The binder, a nanobody, covered a largely helical surface of interleukin-2 from Aotus nigriceps, where exposed leucine and methionine side chains lay among acidic and polar ones. All structures here were computed models, and all binding outcomes were predictions drawn from them rather than measurements.

Target sequence: APTSSSTKKTQLQLEHLLLDLQMLLNGINNYKNPKLTRMLTFKFYMPKKATELKHLQCLEEELKPLEEVLNLAQSKNFHLRDTRDIISNINVLVLELKGSETTFTCEYDDDTATIIEFLNGWITFCQSIISTLT

Starting binder: DVQLVESGGGLVQAGGSLRLSCAASGFTVNDATMYWGRQAPGKGREWVSGILRGGGYTAYASSVKGRFTISRDNAKNTLYLQMNNLKPEDTALYYCAKLDVSGGYAGDYWGQGTQVTVSS

Computed backbone of the complex, before any changes:
């Protein structure tokens, strides 16, 4: 059985990931302009099932597309360096959280998501897992 | 019961500074991930800054990074937001929040907030 120290570390990492995702979403949601409309035309893949930590593999695989879309939408409120730093930190957290399962292959939903739906979906995932740990 | 009471708002000229306080009771601030949000008239709520439980990580909205600093005083069980180089667009009702880890709903905000008004 996991120890309280191990569970506390996982919870801390998920809360950190959640803060980073919120930071990205906040930057996007503050725009009600043509740049936001253009960003909404890009499509992201969501997993068919996202109920446990190994499913973070599916987020990892979408981080490069995410960075590319955010770079194209650069504005006064999104600086290239800040976006890269946030994505880099998310990647580190996801690698640590998803574990070492080498045979997991992510199965994606047929329907694609907007960047807002994508970020909200992963925020919801983090909240869901955290709730099972407390 | 969890209670959060914000204070320190007021009227300030552009370029000025304010420090907001969020006095917490019913939990220990060091044991919770917390954040500041704000709401300007006629706009939705905006996440401003967060601090991870244990204090090892802080995060900022790009619009405030470099100007605002989130911190806490564990002895006073109080969360702070130091706001420097204030701009008229920072005018808003500022509120603090404790991250809700039990229900999957991160929208539970406490208190009435504290008004910050930045004149040009």
């Amino acid at each position: 059985a996991p120890t309280s120290s191990s569970t506390k570390k996982t919870q801390l990492q998920l809360e950190h990931l959640l803060l980073d995702l919120q930071m990205l979403l906040n930057g996007i949601n503050n725009y009600k302009n043509p740049k936001l409309t253009r960003m909404l035309t890009f499509k992201f893949y969501m997993p068919k099932k996202a109920t446990e930590l190994k499913h973070l593999q599916c987020l990892e695989e979408e981080l490069k597309p995410l960075e590319e879309v955010l770079n194209l939408a650069q504005s006064k409120n999104f600086h290239l360096r800040d976006t890269r730093d946030i994505i880099s930190n998310i990647n580190v957290l996801v690698l640590e959280l998803k574990g070492s399962e080498t045979t997991f292959t992510c199965e994606y939903d047929d329907d694609t998501a907007t960047i807002i739906e994508f970020l909200n979906g992963w925020i919801t995932f983090c909240q869901s897992i955290i709730s099972t740990l407390t | 019961d969890v209670q959060l009471v914000e204070s320190g708002g007021g009227l300030v000229q552009a370029g000025g500074s304010l420090r907001l306080s969020c006095a917490a009771s019913g939990f220990t601030v060091n044991d919770a991930t917390m954040y500041w949000g704000r709401q300007a008239p006629g706009k939705g709520r905006e996440w401003v800054s967060g601090i991870l439980r244990g204090g090892g990580y802080t995060a900022y909205a790009s619009s405030v990074k470099g100007r605002f600093t989130i911190s806490r005083d564990n002895a006073k069980n109080t969360l702070y937001l130091q706001m420097n180089n204030l701009k008229p667009e920072d005018t808003a009702l500022y509120y603090c929040a404790k991250l809700d880890v039990s229900g999957g709903y991160a929208g539970d905000y406490w208190g009435q907030g504290t008004q910050v008004t930045v004149s040009s």

Numbering ran sequentially along each chain, not by an antibody scheme. Initially, binder Thr33 in CDR1 and Arg53 in CDR2 engaged target Glu15, while binder Leu52 and Tyr57 covered target His16 and Leu19. Framework Trp47 rested on target Met23, and CDR3 reached target Leu18 and Ile130. Each mutant was compared with the parent sequence, the best design up to that point.

With Asn30Ser, Leu99Phe and Asp108Tyr made, the predicted interaction was roughly preserved. The binder docked differently, however: its residue 99 left target Glu15 and Leu18 for His16, Asn89, Val92 and Leu93, and its new Tyr108 hydrogen-bonded to target His16. The starting design remained the parent.

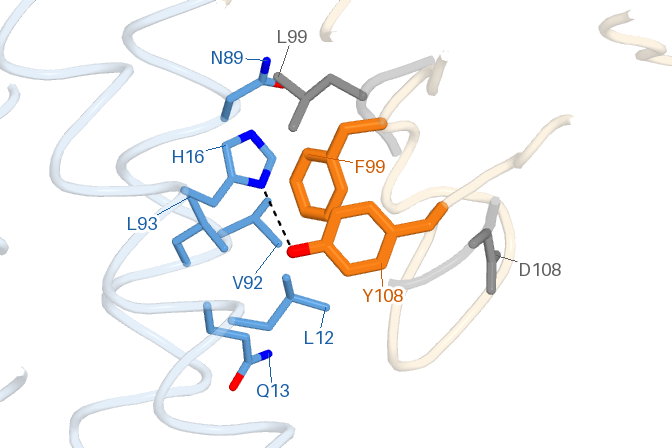
Leu99Phe and Asp108Tyr near target His16, Asn89 and Val92, with the old binder overlaid on the new pose, old side chains gray, new ones orange and target residues blue. Throughout, dashed lines are the polar contacts of just the one model drawn; the description keeps to bonds found in a majority of the models.

Leu52Ile, Arg53Ser and Val101Ile, placed in the parent sequence, shifted predicted binding favorably. Binder Ser53 replaced the salt bridge to target Glu15 with side-chain and backbone hydrogen bonds, suggesting that a short hydroxyl could serve this carboxylate well. Binder Ile52 kept target Glu15 and Leu19 but released Leu12 and His16, and binder Ile101 gained a backbone hydrogen bond with target Ser131. Framework Lys65 lost its salt bridge to target Asp82. All three substitutions were carried forward, their separate contributions unknown.

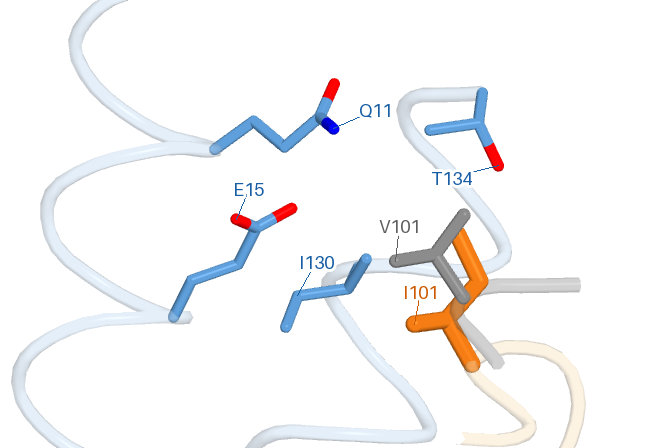
Val101Ile with target Gln11, Glu15, Ile130 and Thr134.

For the mutant combining Asp31Ser, Leu99Phe, Ala106Val and Asp108Tyr, computed binding showed a large loss against the parent. Of the replaced residues, only Leu99 had held a steady contact, with target Leu18. No reliable placement emerged to explain the loss, and the set was dropped.

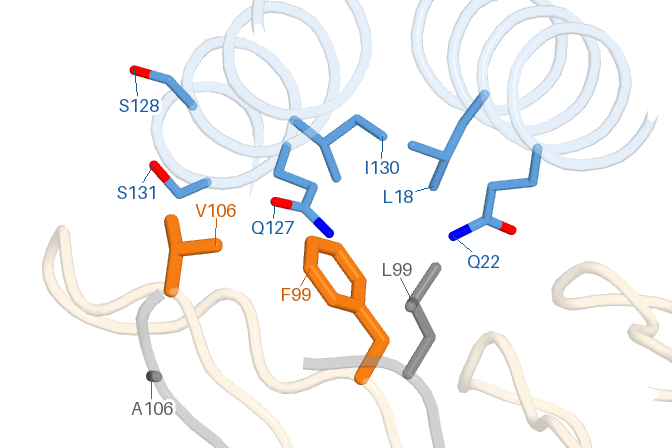
Leu99Phe and Ala106Val near target Leu18, Gln22 and Gln127.

Thr33Tyr, Tyr57Thr, Ala59Ile and Ser102Thr made the nanobody bind far worse in the model, and were discarded. Its position became uncertain. Binder Thr33 had hydrogen-bonded to target Glu15, and binder Tyr57 had lain across target His16 and Leu19 while bonding to Asp20. Enlarging the first and shortening the second plausibly disrupted both fits.

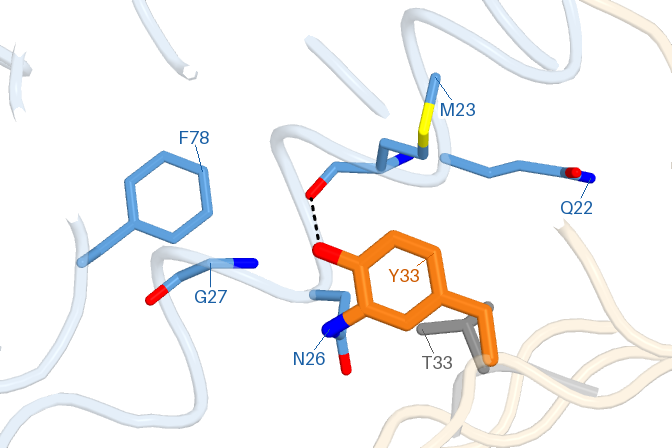
Thr33Tyr near target Gln22, Met23 and Asn26, with the old binder overlaid on the new pose.

Predicted affinity with Ile52Leu, Asp100Ser and Tyr105Gln was essentially unaltered. In a shifted pose, binder Leu52 kept target Glu15 and exchanged Leu19 for His16, while the backbone of binder Ser100 bonded to target Gln127. Binder Tyr57 also left target Leu19, which binder Tyr35 picked up. These exchanges apparently balanced, and the parent stayed.

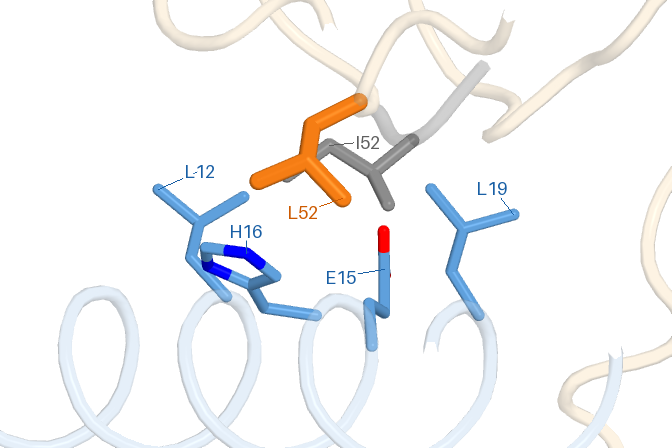
Ile52Leu among target Leu12, Glu15, His16 and Leu19.

Once Asp31Ser was made alone, the predicted interaction was undermined. Binder Asp31 had no lasting target contact, and the mutant could not be placed with confidence, so contacts offered no explanation. The aspartate was retained.

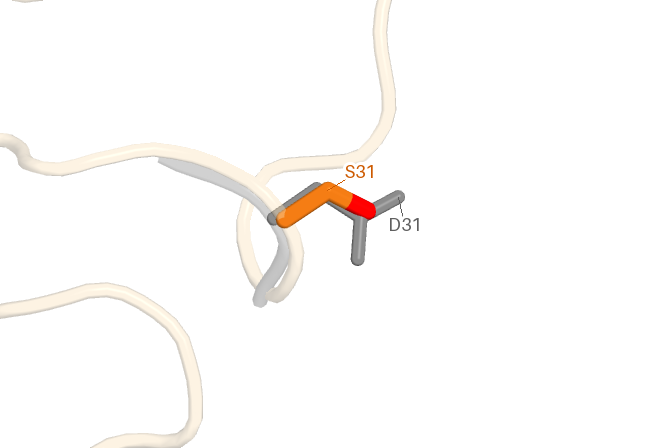
Asp31Ser, with no target residue close enough to draw.

Introducing Thr33Tyr, Ser53Arg and Ser102Leu shifted modeled binding sharply downward, and none was kept. The docking was unresolved, but binder Thr33 and Ser53 had both hydrogen-bonded to target Glu15, and bulkier replacements may have disturbed that arrangement. Arginine had reached that glutamate in the starting design, so it was not inherently incompatible.

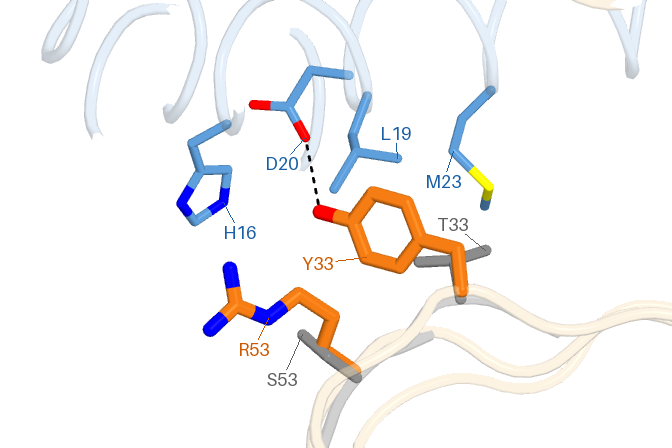
Thr33Tyr and Ser53Arg near target His16, Leu19 and Asp20, with the old binder overlaid on the new pose.

Binding was computed for Leu99Phe alone, and the result was a loss relative to the parent, which stayed. The binder's leucine had rested against target Leu18, whereas the mutant had no dependable pose. The larger, stiffer ring may have been hard to accommodate in the loop as it then stood.

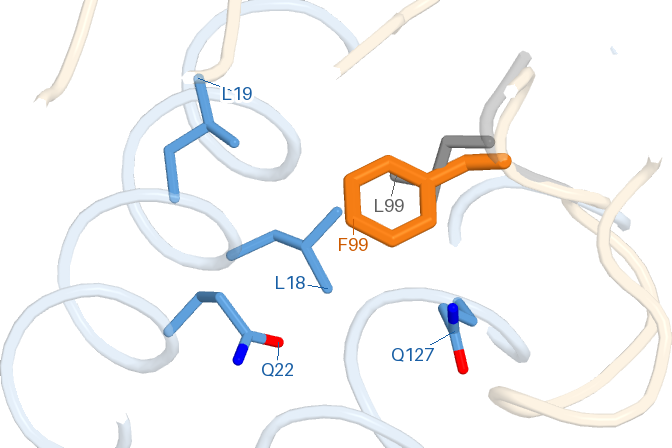
Leu99Phe beside target Leu18, Leu19, Gln22 and Gln127.

Tyr57Ala, Leu99Ile, Asp100Gln and Ile101Arg gave a nanobody expected to bind far worse. Alanine removed the ring and hydroxyl that had engaged target His16, Leu19 and Asp20, and arginine put a charge where isoleucine had met target Ile130. Either could have mattered, but the new geometry was unreliable. The set was rejected.

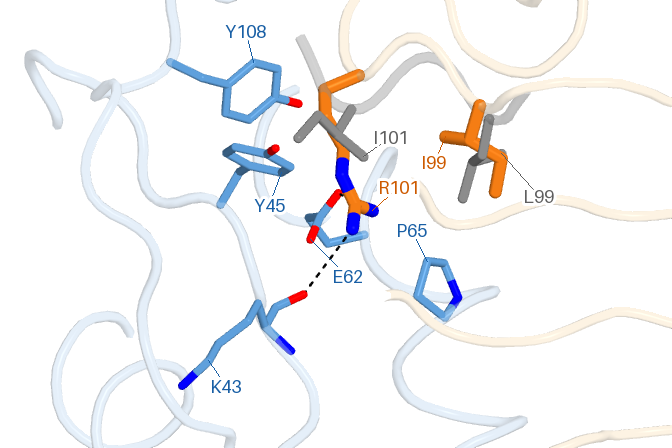
Ile101Arg and Leu99Ile near target Lys43, Tyr45 and Glu62, with the old binder overlaid on the new pose.

For Ile51Met, Ser53Lys, Ile101Gln and Gly103Leu, predicted affinity was severely compromised. No convincing complex formed. Losing the binder's hydroxyl at target Glu15 and its nonpolar contact with target Ile130 were possible causes, as was restricting CDR3 by replacing a glycine. The parent was unchanged.

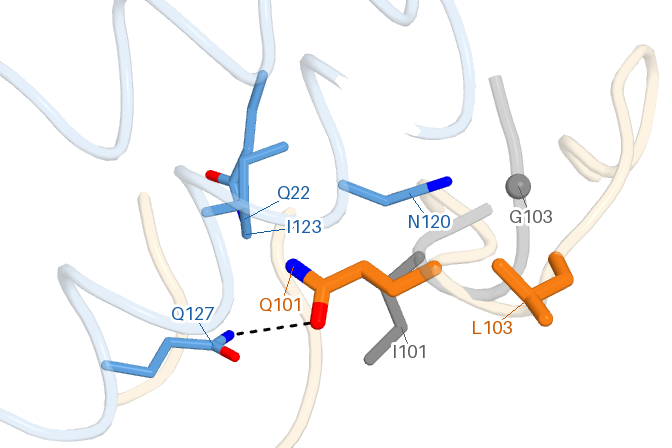
Ile101Gln and Gly103Leu near target Asn120, Ile123 and Gln127, with the old binder overlaid on the new pose.

After Gly50Val, Ile52His, Ser53Leu and Gly103Tyr were made, the modeled interaction was greatly weakened. Binder residues 50, 52 and 53 had faced the patch formed by target Glu15 and Leu19, where added bulk and a lost hydroxyl may have spoiled the fit. The pose was too uncertain to confirm this, and nothing carried forward.

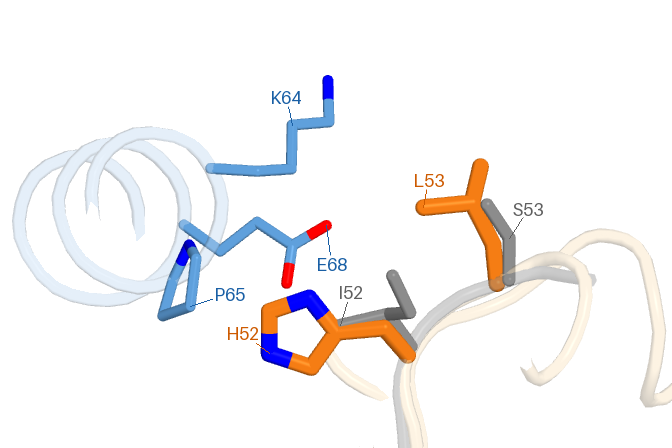
Ile52His and Ser53Leu near target Lys64, Pro65 and Glu68, with the old binder overlaid on the new pose.

Leu99Phe, Asp100Ser, Ala106Val and Asp108Tyr, placed together in the parent sequence, moved predicted binding upward, and all were adopted. Binder Phe99 kept target Leu18 and added Gln127, which binder Val106 grazed. Binder Ser100 and Tyr108 made no persistent contact. Elsewhere, binder Tyr35 and Ala59 settled against target Leu19, while binder Ile101 left target Ile130.

Since Leu99Phe alone had been unfavorable, context evidently mattered. The earlier mutant that shared three of these substitutions and fared far worse differed only in carrying Asp31Ser instead of Asp100Ser. Positions with little direct contact thus seemed influential, perhaps through loop shape.

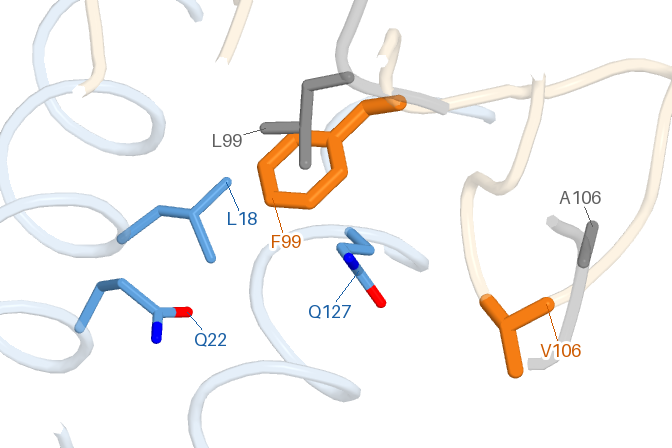
Leu99Phe and Ala106Val beside target Leu18, Gln22 and Gln127.

Ile101Val made the nanobody bind better in the prediction. The binder's isoleucine had by then been leaning on target Thr134, and the valine lay against target Ser131 instead. Being one carbon smaller, it may have seated the revised loop more comfortably. This return to the starting residue was kept.

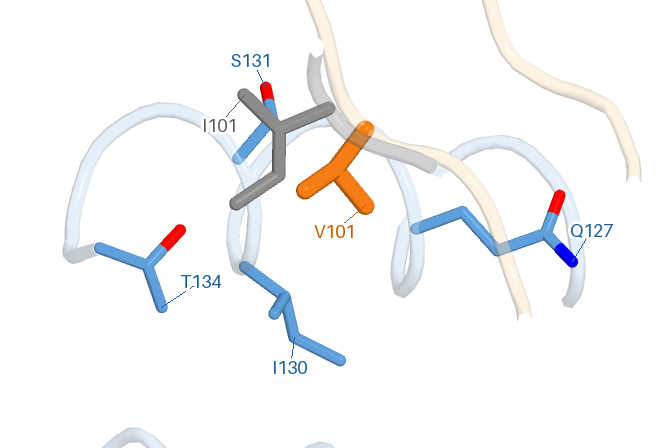
Ile101Val near target Gln127, Ile130, Ser131 and Thr134.

For the Asn30Ser, Ile52Leu, Ser53Arg and Val106Ala mutant, computed binding fell below that of the parent, which was retained. The binder adopted another pose, with CDR2 leaving target Glu15 and Leu19. Binder Leu52 met target Arg81 and Ile86, and binder residue 106 moved from target Gln127 to Val92. Binder Arg53 formed a salt bridge with target Asp82, possibly offset by repulsion from nearby target Arg84.

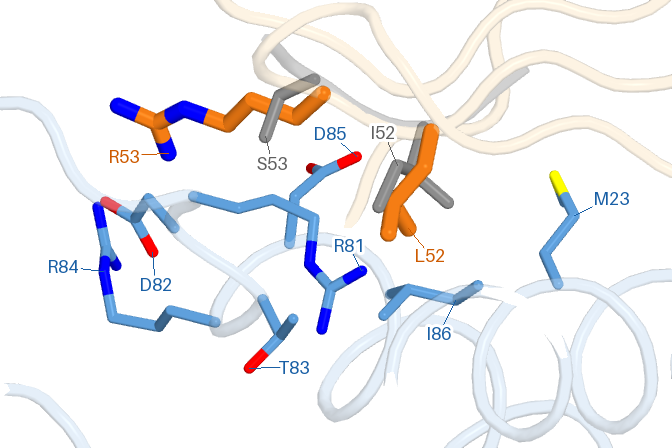
Ser53Arg and Ile52Leu near target Arg81, Asp82, Arg84 and Ile86, with the old binder overlaid on the new pose.

Ile52Lys alone was predicted to make the nanobody bind far worse, and was not kept. The binder's isoleucine had pressed against target Glu15 and Leu19, and the mutant found no trustworthy placement. Although lysine can pair with glutamate, this position apparently needed nonpolar packing more than a complementary charge.

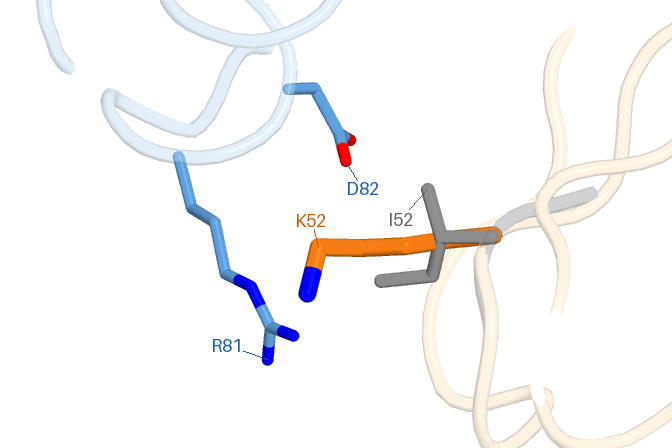
Ile52Lys near target Arg81 and Asp82, with the old binder overlaid on the new pose.

With Phe99Thr, expected affinity was about the same. The binder's threonine gave up target Ile130 but stayed against target Gln127 and hydrogen-bonded to it. Binder Tyr35 traded target Leu19 for a hydrogen bond to Gln22, and binder Glu46 bonded to target Asn30. Polar contacts seemed to compensate for lost packing, and the parent kept Phe99.

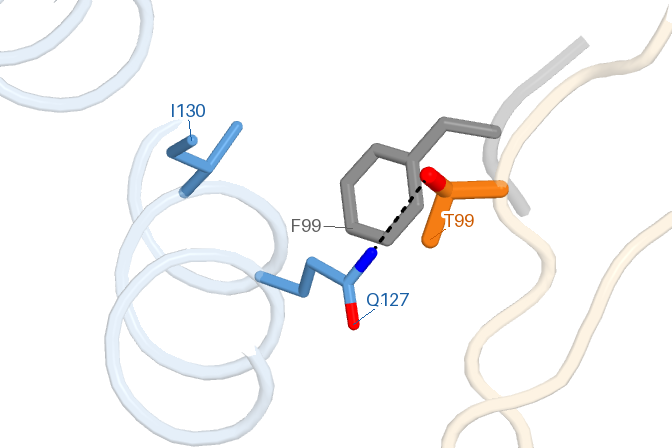
Phe99Thr beside target Gln127 and Ile130.

The best design overall carried Leu52Ile, Arg53Ser, Leu99Phe, Asp100Ser, Ala106Val and Asp108Tyr. It was predicted to bind far better than the start, with moderate confidence in its modeled interface.

Final binder: DVQLVESGGGLVQAGGSLRLSCAASGFTVNDATMYWGRQAPGKGREWVSGIISGGGYTAYASSVKGRFTISRDNAKNTLYLQMNNLKPEDTALYYCAKFSVSGGYVGYYWGQGTQVTVSS

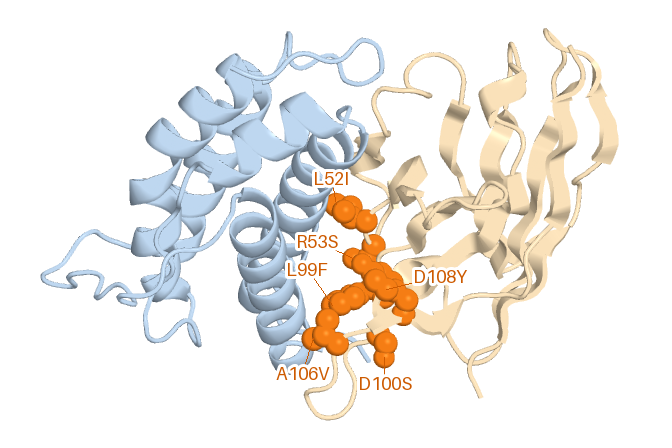
The whole final complex, with the target pale blue, the binder pale orange and side chains differing from the start as orange spheres.

The predictions favored a binder centered on target Glu15 and Leu19. Small hydroxyl residues, binder Thr33 and Ser53, held the glutamate, while binder Tyr35, Ile52, Tyr57 and Ala59 surrounded the leucine. Binder Tyr57 also bonded to target Asp20, and framework Trp47, never varied, covered target Gln22, Met23 and Asn26. In CDR3, valine was ultimately preferred at 101, against target Ser131, and either phenylalanine or threonine served at 99, against target Gln127, once the surrounding loop had changed.

The clearest things to avoid in the binder were lysine in place of an aliphatic residue at 52, Asp31Ser, and Leu99Phe without its accompanying loop substitutions. Bulk at 33 or 53, loss of the ring at 57 and long polar side chains at 101 also looked unfavorable, although that evidence came only from combined substitutions.